Student: The target is a DUF2642 domain-containing protein from Fusobacterium: MKELLQKLAWKKCHIATVNHKFRDVTILDVADGFVLIETDEKEKVLINLQFVRVVVEAKEDALPPVFVPHDL

The starting binder is a nanobody, numbered sequentially along its chain: EVQLVESGGGLVQPGGSLTLSCAASGFDVRYSSGAWYRQAPGKKRELVAGIDSGGATNYMDSVKGRFTISRDNAKNSVYLQMNSLRAEDTAVYYCAAVDLLSPGFPMYWGQGTLVTVSS

Modelled complex:
Amino acid sequence: MKELLQKLAWKKCHIATVNHKFRDVTILDVADGFVLIETDEKEKVLINLQFVRVVVEAKEDALPPVFVPHDL
Amino acid sequence: EVQLVESGGGLVQPGGSLTLSCAASGFDVRYSSGAWYRQAPGKKRELVAGIDSGGATNYMDSVKGRFTISRDNAKNSVYLQMNSLRAEDTAVYYCAAVDLLSPGFPMYWGQGTLVTVSS
Repeated sequence: MKELLQKLAWKKCHIATVNHKFRDVTILDVADGFVLIETDEKEKVLINLQFVRVVVEAKEDALPPVFVPHDL
Repeated sequence: EVQLVESGGGLVQPGGSLTLSCAASGFDVRYSSGAWYRQAPGKKRELVAGIDSGGATNYMDSVKGRFTISRDNAKNSVYLQMNSLRAEDTAVYYCAAVDLLSPGFPMYWGQGTLVTVSS
């Protein structure tokens, strides 16, 4: 998982965890079993990789991921 | 005091090359995640390239194969090599970095350097 997430560094993503979904967050770094993100409100959040379920790159032309409507 | 200082912008012909430099002071780029962004007039700021603390790189699609981001730990600097420049690359380019050793993982921004691609 670490190596796959590193390919998304600095990109906007949607991240689903076991009990929360993060929309339009920027992946800043992946190290030590964590991913560091910045939210659109400029908060820094560390997420333990064991709780990450789905990561999708946010693209301007892409249809919303199916899981996004369920989480808001 | 922390600073990121960009340099290397200027006026260049289409097809030309420029090297942008981002010199860091007050933190260690070895333990950072860095990126270059750009903003053209009337447009949103967009990611150009990123390099994480492990050296993994990412690029926006329109610059892949033309631009290269790199980090030189000895010079405490991040670079953007821009080749085969096009008019659409005209923008102010900004360096950003996240300091992974400081509490709160602060993000720092440079002042920007203008790149103009014009005949």

How does it sit on the target?

Tutor: All structures and effects on binding here are computed, so they are plausible guesses rather than measurements. The target's W10 is surrounded by the binder's S33, G34 and A35 in CDR1, Y37 and L47 in the framework, and A96, V98 and M107 in CDR3. CDR2 runs along target residues Q6 to K11 and meets D29, while CDR3 reaches the target's L36, K44 and L46. Each round edits the template, the best binder so far.

Student: The first round changes D to S at position 28 in CDR1 and A to Q at position 56 in CDR2. D28 has no lasting contact, and A56 rests against target Q6. Is this likely to hurt the interaction?

Tutor: Yes, it likely hurts. Q56 touches target K7 as well as Q6, and S28 stays uninvolved. These contacts don't explain the decline.

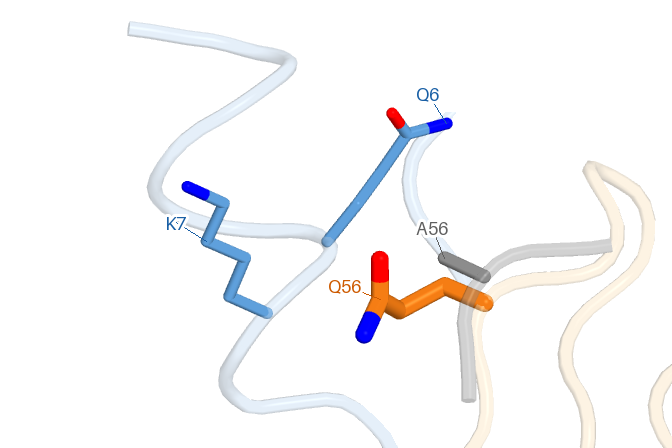
A to Q at position 56 beside target Q6 and K7, with the old side chain gray, the new one orange and target residues blue. Throughout, dashed lines are the polar contacts of just the one model drawn; the discussion ignores those that don't recur across predictions.

Student: Next come S to F at position 53 and A to K at position 96. S53 in CDR2 hydrogen-bonds to target D29, and A96 touches target W10. Is binding better or worse?

Tutor: Far worse, by prediction, with no reliable placement of the binder. Phenylalanine lacks serine's hydroxyl, and lysine may crowd the tryptophan. Either could be responsible.

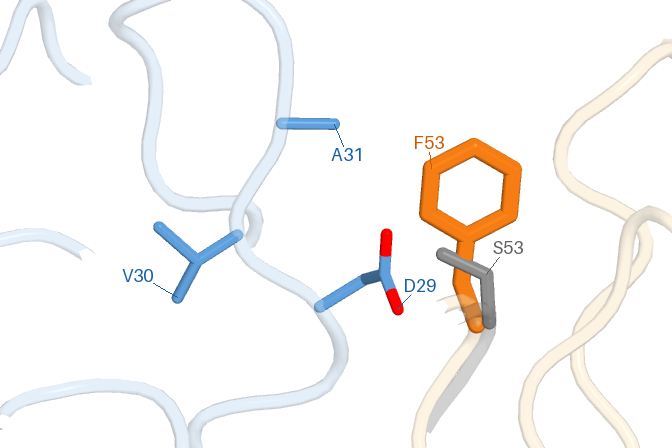
S to F at position 53, overlaid on the earlier pose, with target D29, V30 and A31.

Student: G34 hydrogen-bonds to target W10 through its backbone. Does G to M at position 34 strengthen binding?

Tutor: No, predicted binding stays about the same. That bond needs no side chain and survives, though one from binder Y59 to target K11 disappears. The template stands.

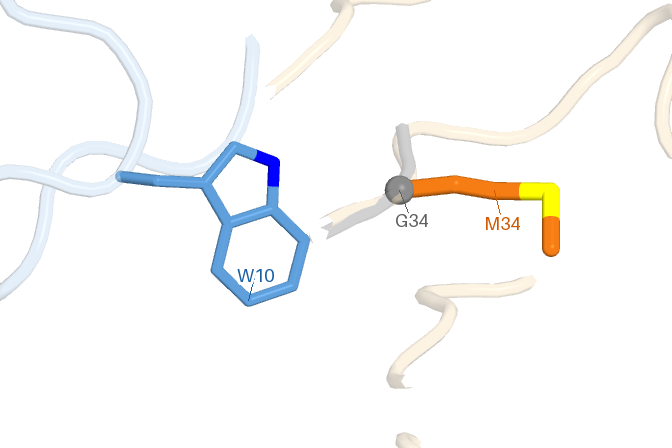
G to M at position 34, with target W10.

Student: Take G to I at position 50 with A to Y at position 56. G50 in CDR2 grazes target W10, and A56 meets target Q6. Would this variant be preferred?

Tutor: No, neither it nor the template is predicted to bind better. I50 lies against target A9 and W10, Y56 against Q6 and K7, and binder D52 gains a hydrogen bond to Q6. But binder G34 loses its bond to W10, and binder N58 lets go of Q6 and K7. Gains and losses may cancel.

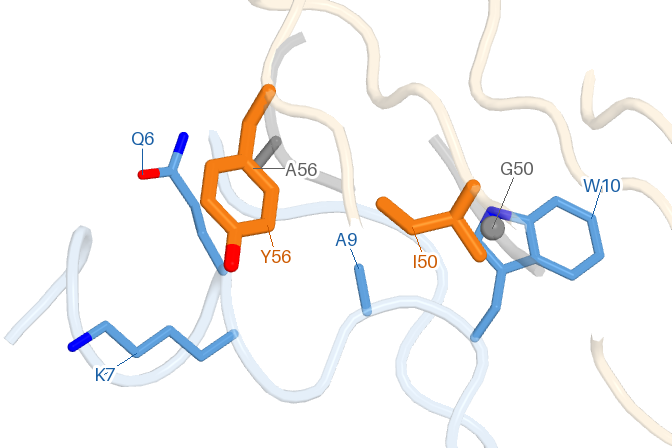
G to I at position 50 and A to Y at position 56, with target Q6, K7, A9 and W10.

Student: N58 in CDR2 hydrogen-bonds to the target backbone at Q6, K7 and A9, and G104 in CDR3 skims target K44. Are N to R at position 58 and G to A at position 104 likely to hurt?

Tutor: Yes, probably severely. No trustworthy binding arrangement emerges. Arginine may be too long to reproduce those backbone bonds, although its effect can't be separated from alanine's.

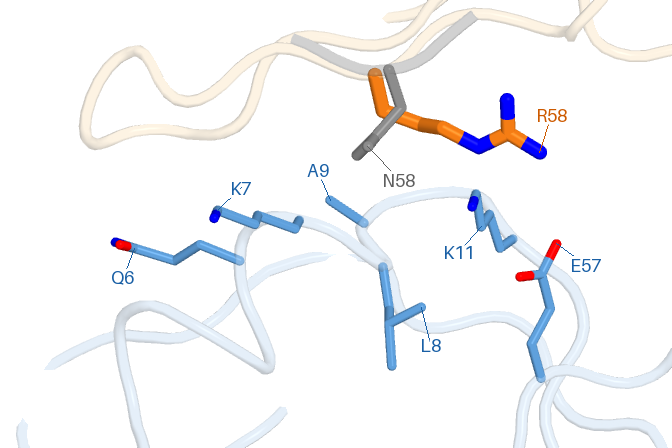
N to R at position 58, with target Q6 to A9, K11 and E57.

Student: Now S to D at position 53 and N to Y at position 58 replace the residues bonding to target D29 and that same backbone stretch. Better or worse?

Tutor: Far worse in the prediction, which leaves the binder's position uncertain. Aspartate might repel target D29, and tyrosine might not fit where asparagine does.

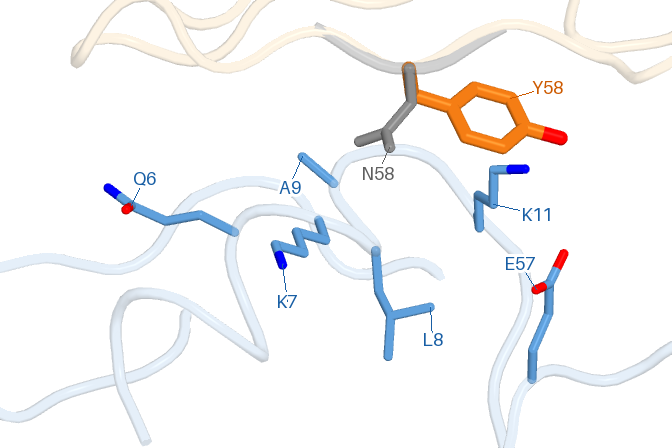
N to Y at position 58, overlaid on the earlier pose, with target Q6 to A9, K11 and E57.

Student: Back to G34 and its backbone bond to target W10. Does G to L at position 34 strengthen binding?

Tutor: No, modelled binding weakens. The bond remains and binder D52 now touches target A9, but binder N58 loses its bond to target Q6 and its packing against K7. Those losses are tolerated in round four, so the contacts don't explain why leucine fares worse than methionine.

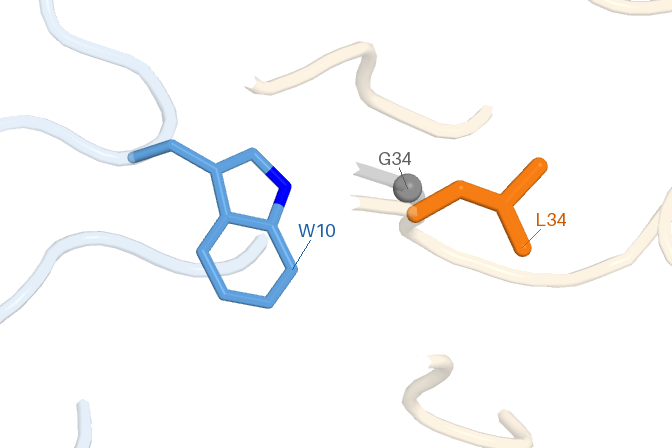
G to L at position 34, with target W10.

Student: F105 in CDR3 lies against target L36, K44 and L46, and its backbone bonds to K44. Would F to Y at position 105 be preferred?

Tutor: No, neither is expected to bind better, so F105 stays. Tyrosine keeps everything except the L46 contact, suggesting that either ring suits this largely nonpolar patch.

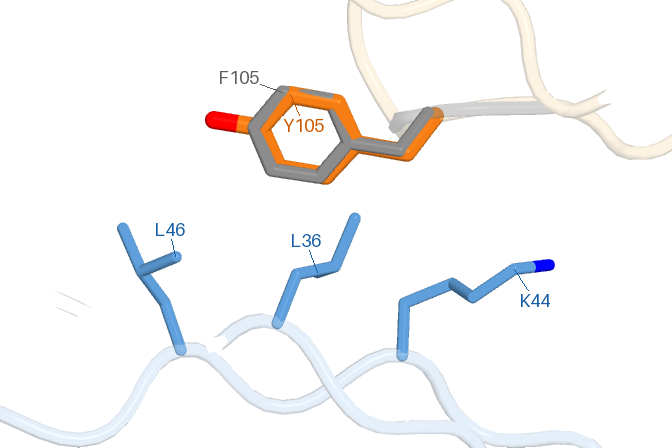
F to Y at position 105, with target L36, K44 and L46.

Student: D52 in CDR2 sits near target D29, which is also negative. Is D to F at position 52 likely to hurt?

Tutor: No, it should help greatly, and this becomes the template. F52 nestles against target Q6, A9, W10 and I27 through V30. The edit probably both relieves repulsion and buries nonpolar surface. That apparently outweighs the hydrogen bonds lost from binder N58 to target Q6 and K7, and from binder Y59 to target K11.

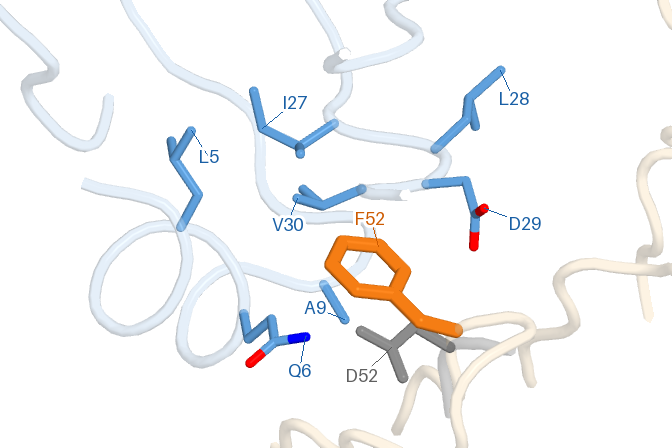
D to F at position 52, with target L5, Q6, A9 and I27 to V30.

Student: N58 now touches target K7, L8, A9 and K11, and bonds to the A9 backbone. Does N to M at position 58 leave binding better or worse?

Tutor: Far worse, as modelled. Methionine still touches target K7, A9 and K11, but loses L8 and the hydrogen bond. Since this edit comes alone, it suggests that the target backbone needs a polar partner here.

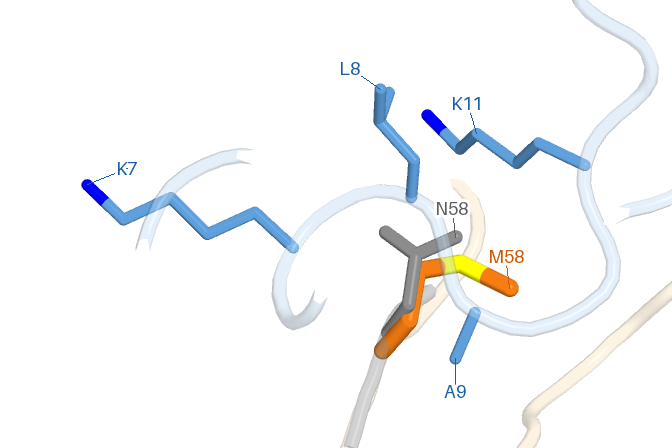
N to M at position 58, with target K7, L8, A9 and K11.

Student: A56 touches target Q6, while L101 in CDR3 has no consistent contact. Do A to Q at position 56 and L to R at position 101 strengthen binding?

Tutor: Yes, predicted binding strengthens, and both enter the template. Q56 still touches Q6 and R101 finds no regular partner, so the contacts reveal neither the reason nor which edit matters.

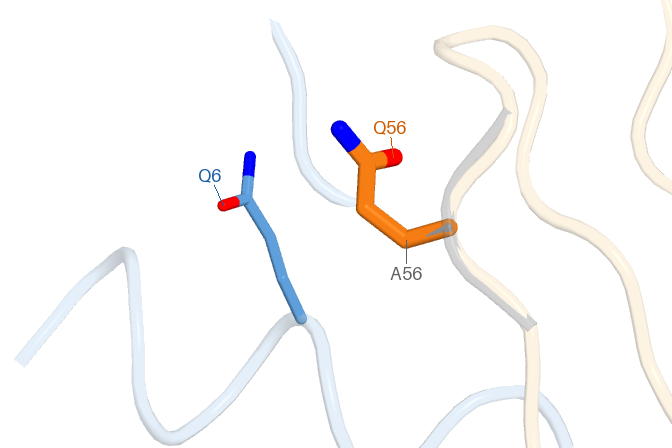
A to Q at position 56, with target Q6 and the old binder overlaid on the new pose.

Student: Consider Q to A at position 56 with N to T at position 58. Q56 meets target Q6, and N58 still bonds to the target's A9 backbone. Would this be preferred?

Tutor: No, the predictions are about level, and the template stays. A56 touches Q6, while T58 keeps asparagine's packing and bonds to the target backbone at K7 and A9. Another short polar side chain seems able to do this job.

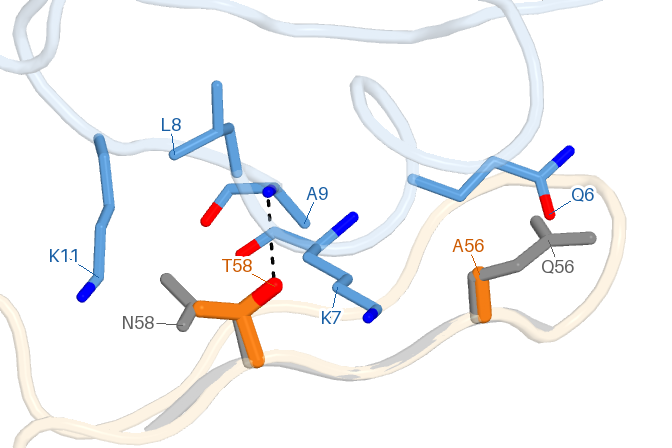
Q to A at position 56 and N to T at position 58, with target Q6 to A9 and K11.

Student: A35 sits against target W10. Is A to Y at position 35 likely to hurt?

Tutor: Yes, it likely hurts a great deal, leaving no convincing model of the complex. Tyrosine probably takes up space that the tryptophan needs.

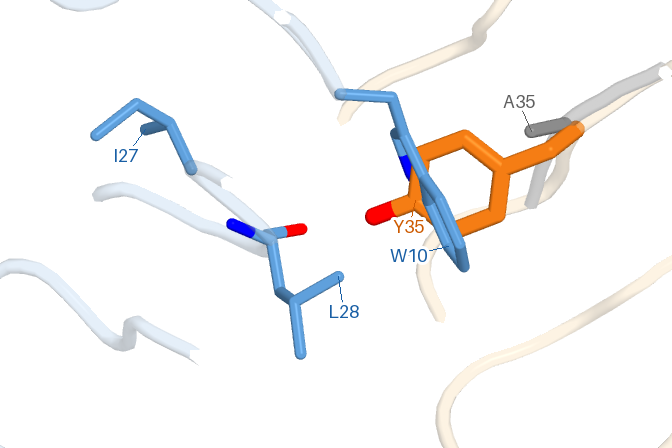
A to Y at position 35, overlaid on the earlier pose, with target W10, I27 and L28.

Student: S33 hydrogen-bonds to target W10 and the L28 backbone, and binder V98 touches both residues. With S to F at position 33 and V to I at position 98, is binding better or worse?

Tutor: Predicted binding is far worse, and the new contacts can't be established. Both edits add bulk beside W10, and one removes a bonding hydroxyl, so crowding or lost bonds could be at fault.

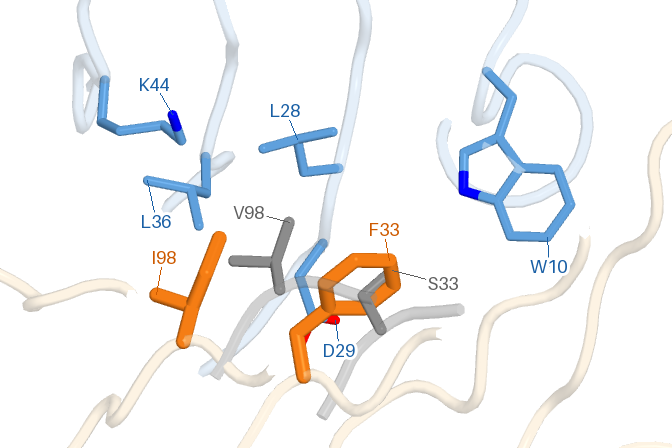
S to F at position 33 and V to I at position 98, with target W10, L28, D29, L36 and K44.

Student: G34 bonds to target W10, and binder F52 covers target Q6, A9 and I27 through V30. Do G to N at position 34 and F to L at position 52 strengthen binding?

Tutor: No, computed binding is about the same, so neither is kept. N34 retains the backbone bond, L52 touches target Q6, A9 and V30, and binder N58 trades packing against target K7 and L8 for a bond to the K7 backbone. Being nonpolar may matter more at position 52 than being aromatic.

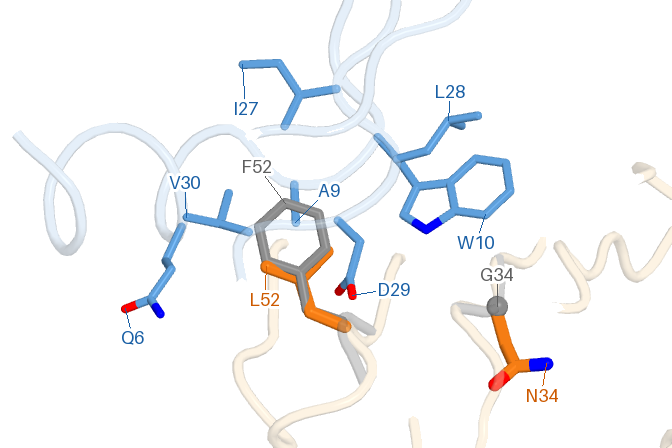
G to N at position 34 and F to L at position 52, with target Q6, A9, W10 and I27 to V30.

Student: Q56 rests against target Q6. Would Q to T at position 56 be preferred?

Tutor: No, the template is expected to bind better. T56 keeps the contact and even adds a hydrogen bond to Q6, while binder N58 loses touch with target L8. The cause of the decline is unclear.

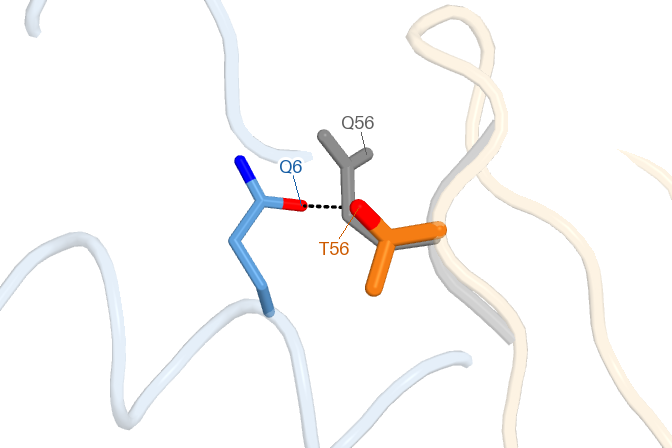
Q to T at position 56, with target Q6.

Student: Binder D28 has no lasting contact, and P106 in CDR3 only brushes target K44. Are D to S at position 28 and P to K at position 106 likely to hurt?

Tutor: No, they should help, and both join the template. Neither new residue holds a target contact, and binder L47 and N58 lose contact with target K11. Altered overall charge or loop flexibility might contribute, but the contacts don't account for the gain.

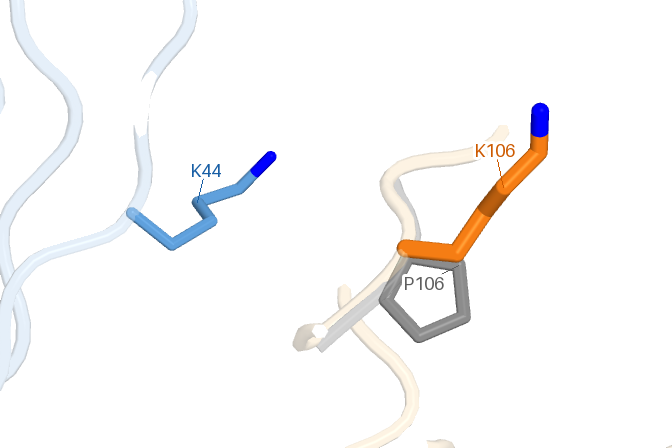
P to K at position 106, with target K44.

Student: Which design is best overall?

Tutor: This latest template, predicted to bind far better than the start: EVQLVESGGGLVQPGGSLTLSCAASGFSVRYSSGAWYRQAPGKKRELVAGIFSGGQTNYMDSVKGRFTISRDNAKNSVYLQMNSLRAEDTAVYYCAAVDLRSPGFKMYWGQGTLVTVSS

It carries S28, F52, Q56, R101 and K106, and its interface is modelled with confidence. S28 and Q56 fare worse together in round one, so their presence doesn't prove that either helps.

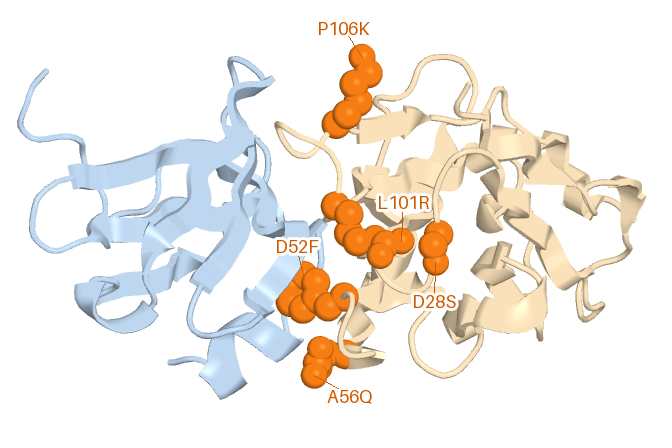
The final complex, with the target pale blue, the binder pale orange and side chains that differ from the start as orange spheres.

Student: What does this target want from a binder?

Tutor: The predictions favor a roomy pocket for target W10, with small binder residues at 33, 35 and 96 and nonpolar walls from Y37, L47, V98 and M107. The clearest gain comes from a hydrophobic residue at binder position 52, facing target A9 and I27 through V30. They also favor serine at 53 to bond with target D29, a short polar residue such as asparagine or threonine at 58 for the target backbone, and an aromatic ring at 105 against target L36 and K44.

They argue against bulk in the small pocket positions, negative charge beside target D29, and long or bulky residues at binder position 58. Extra contacts alone don't guarantee better predicted binding.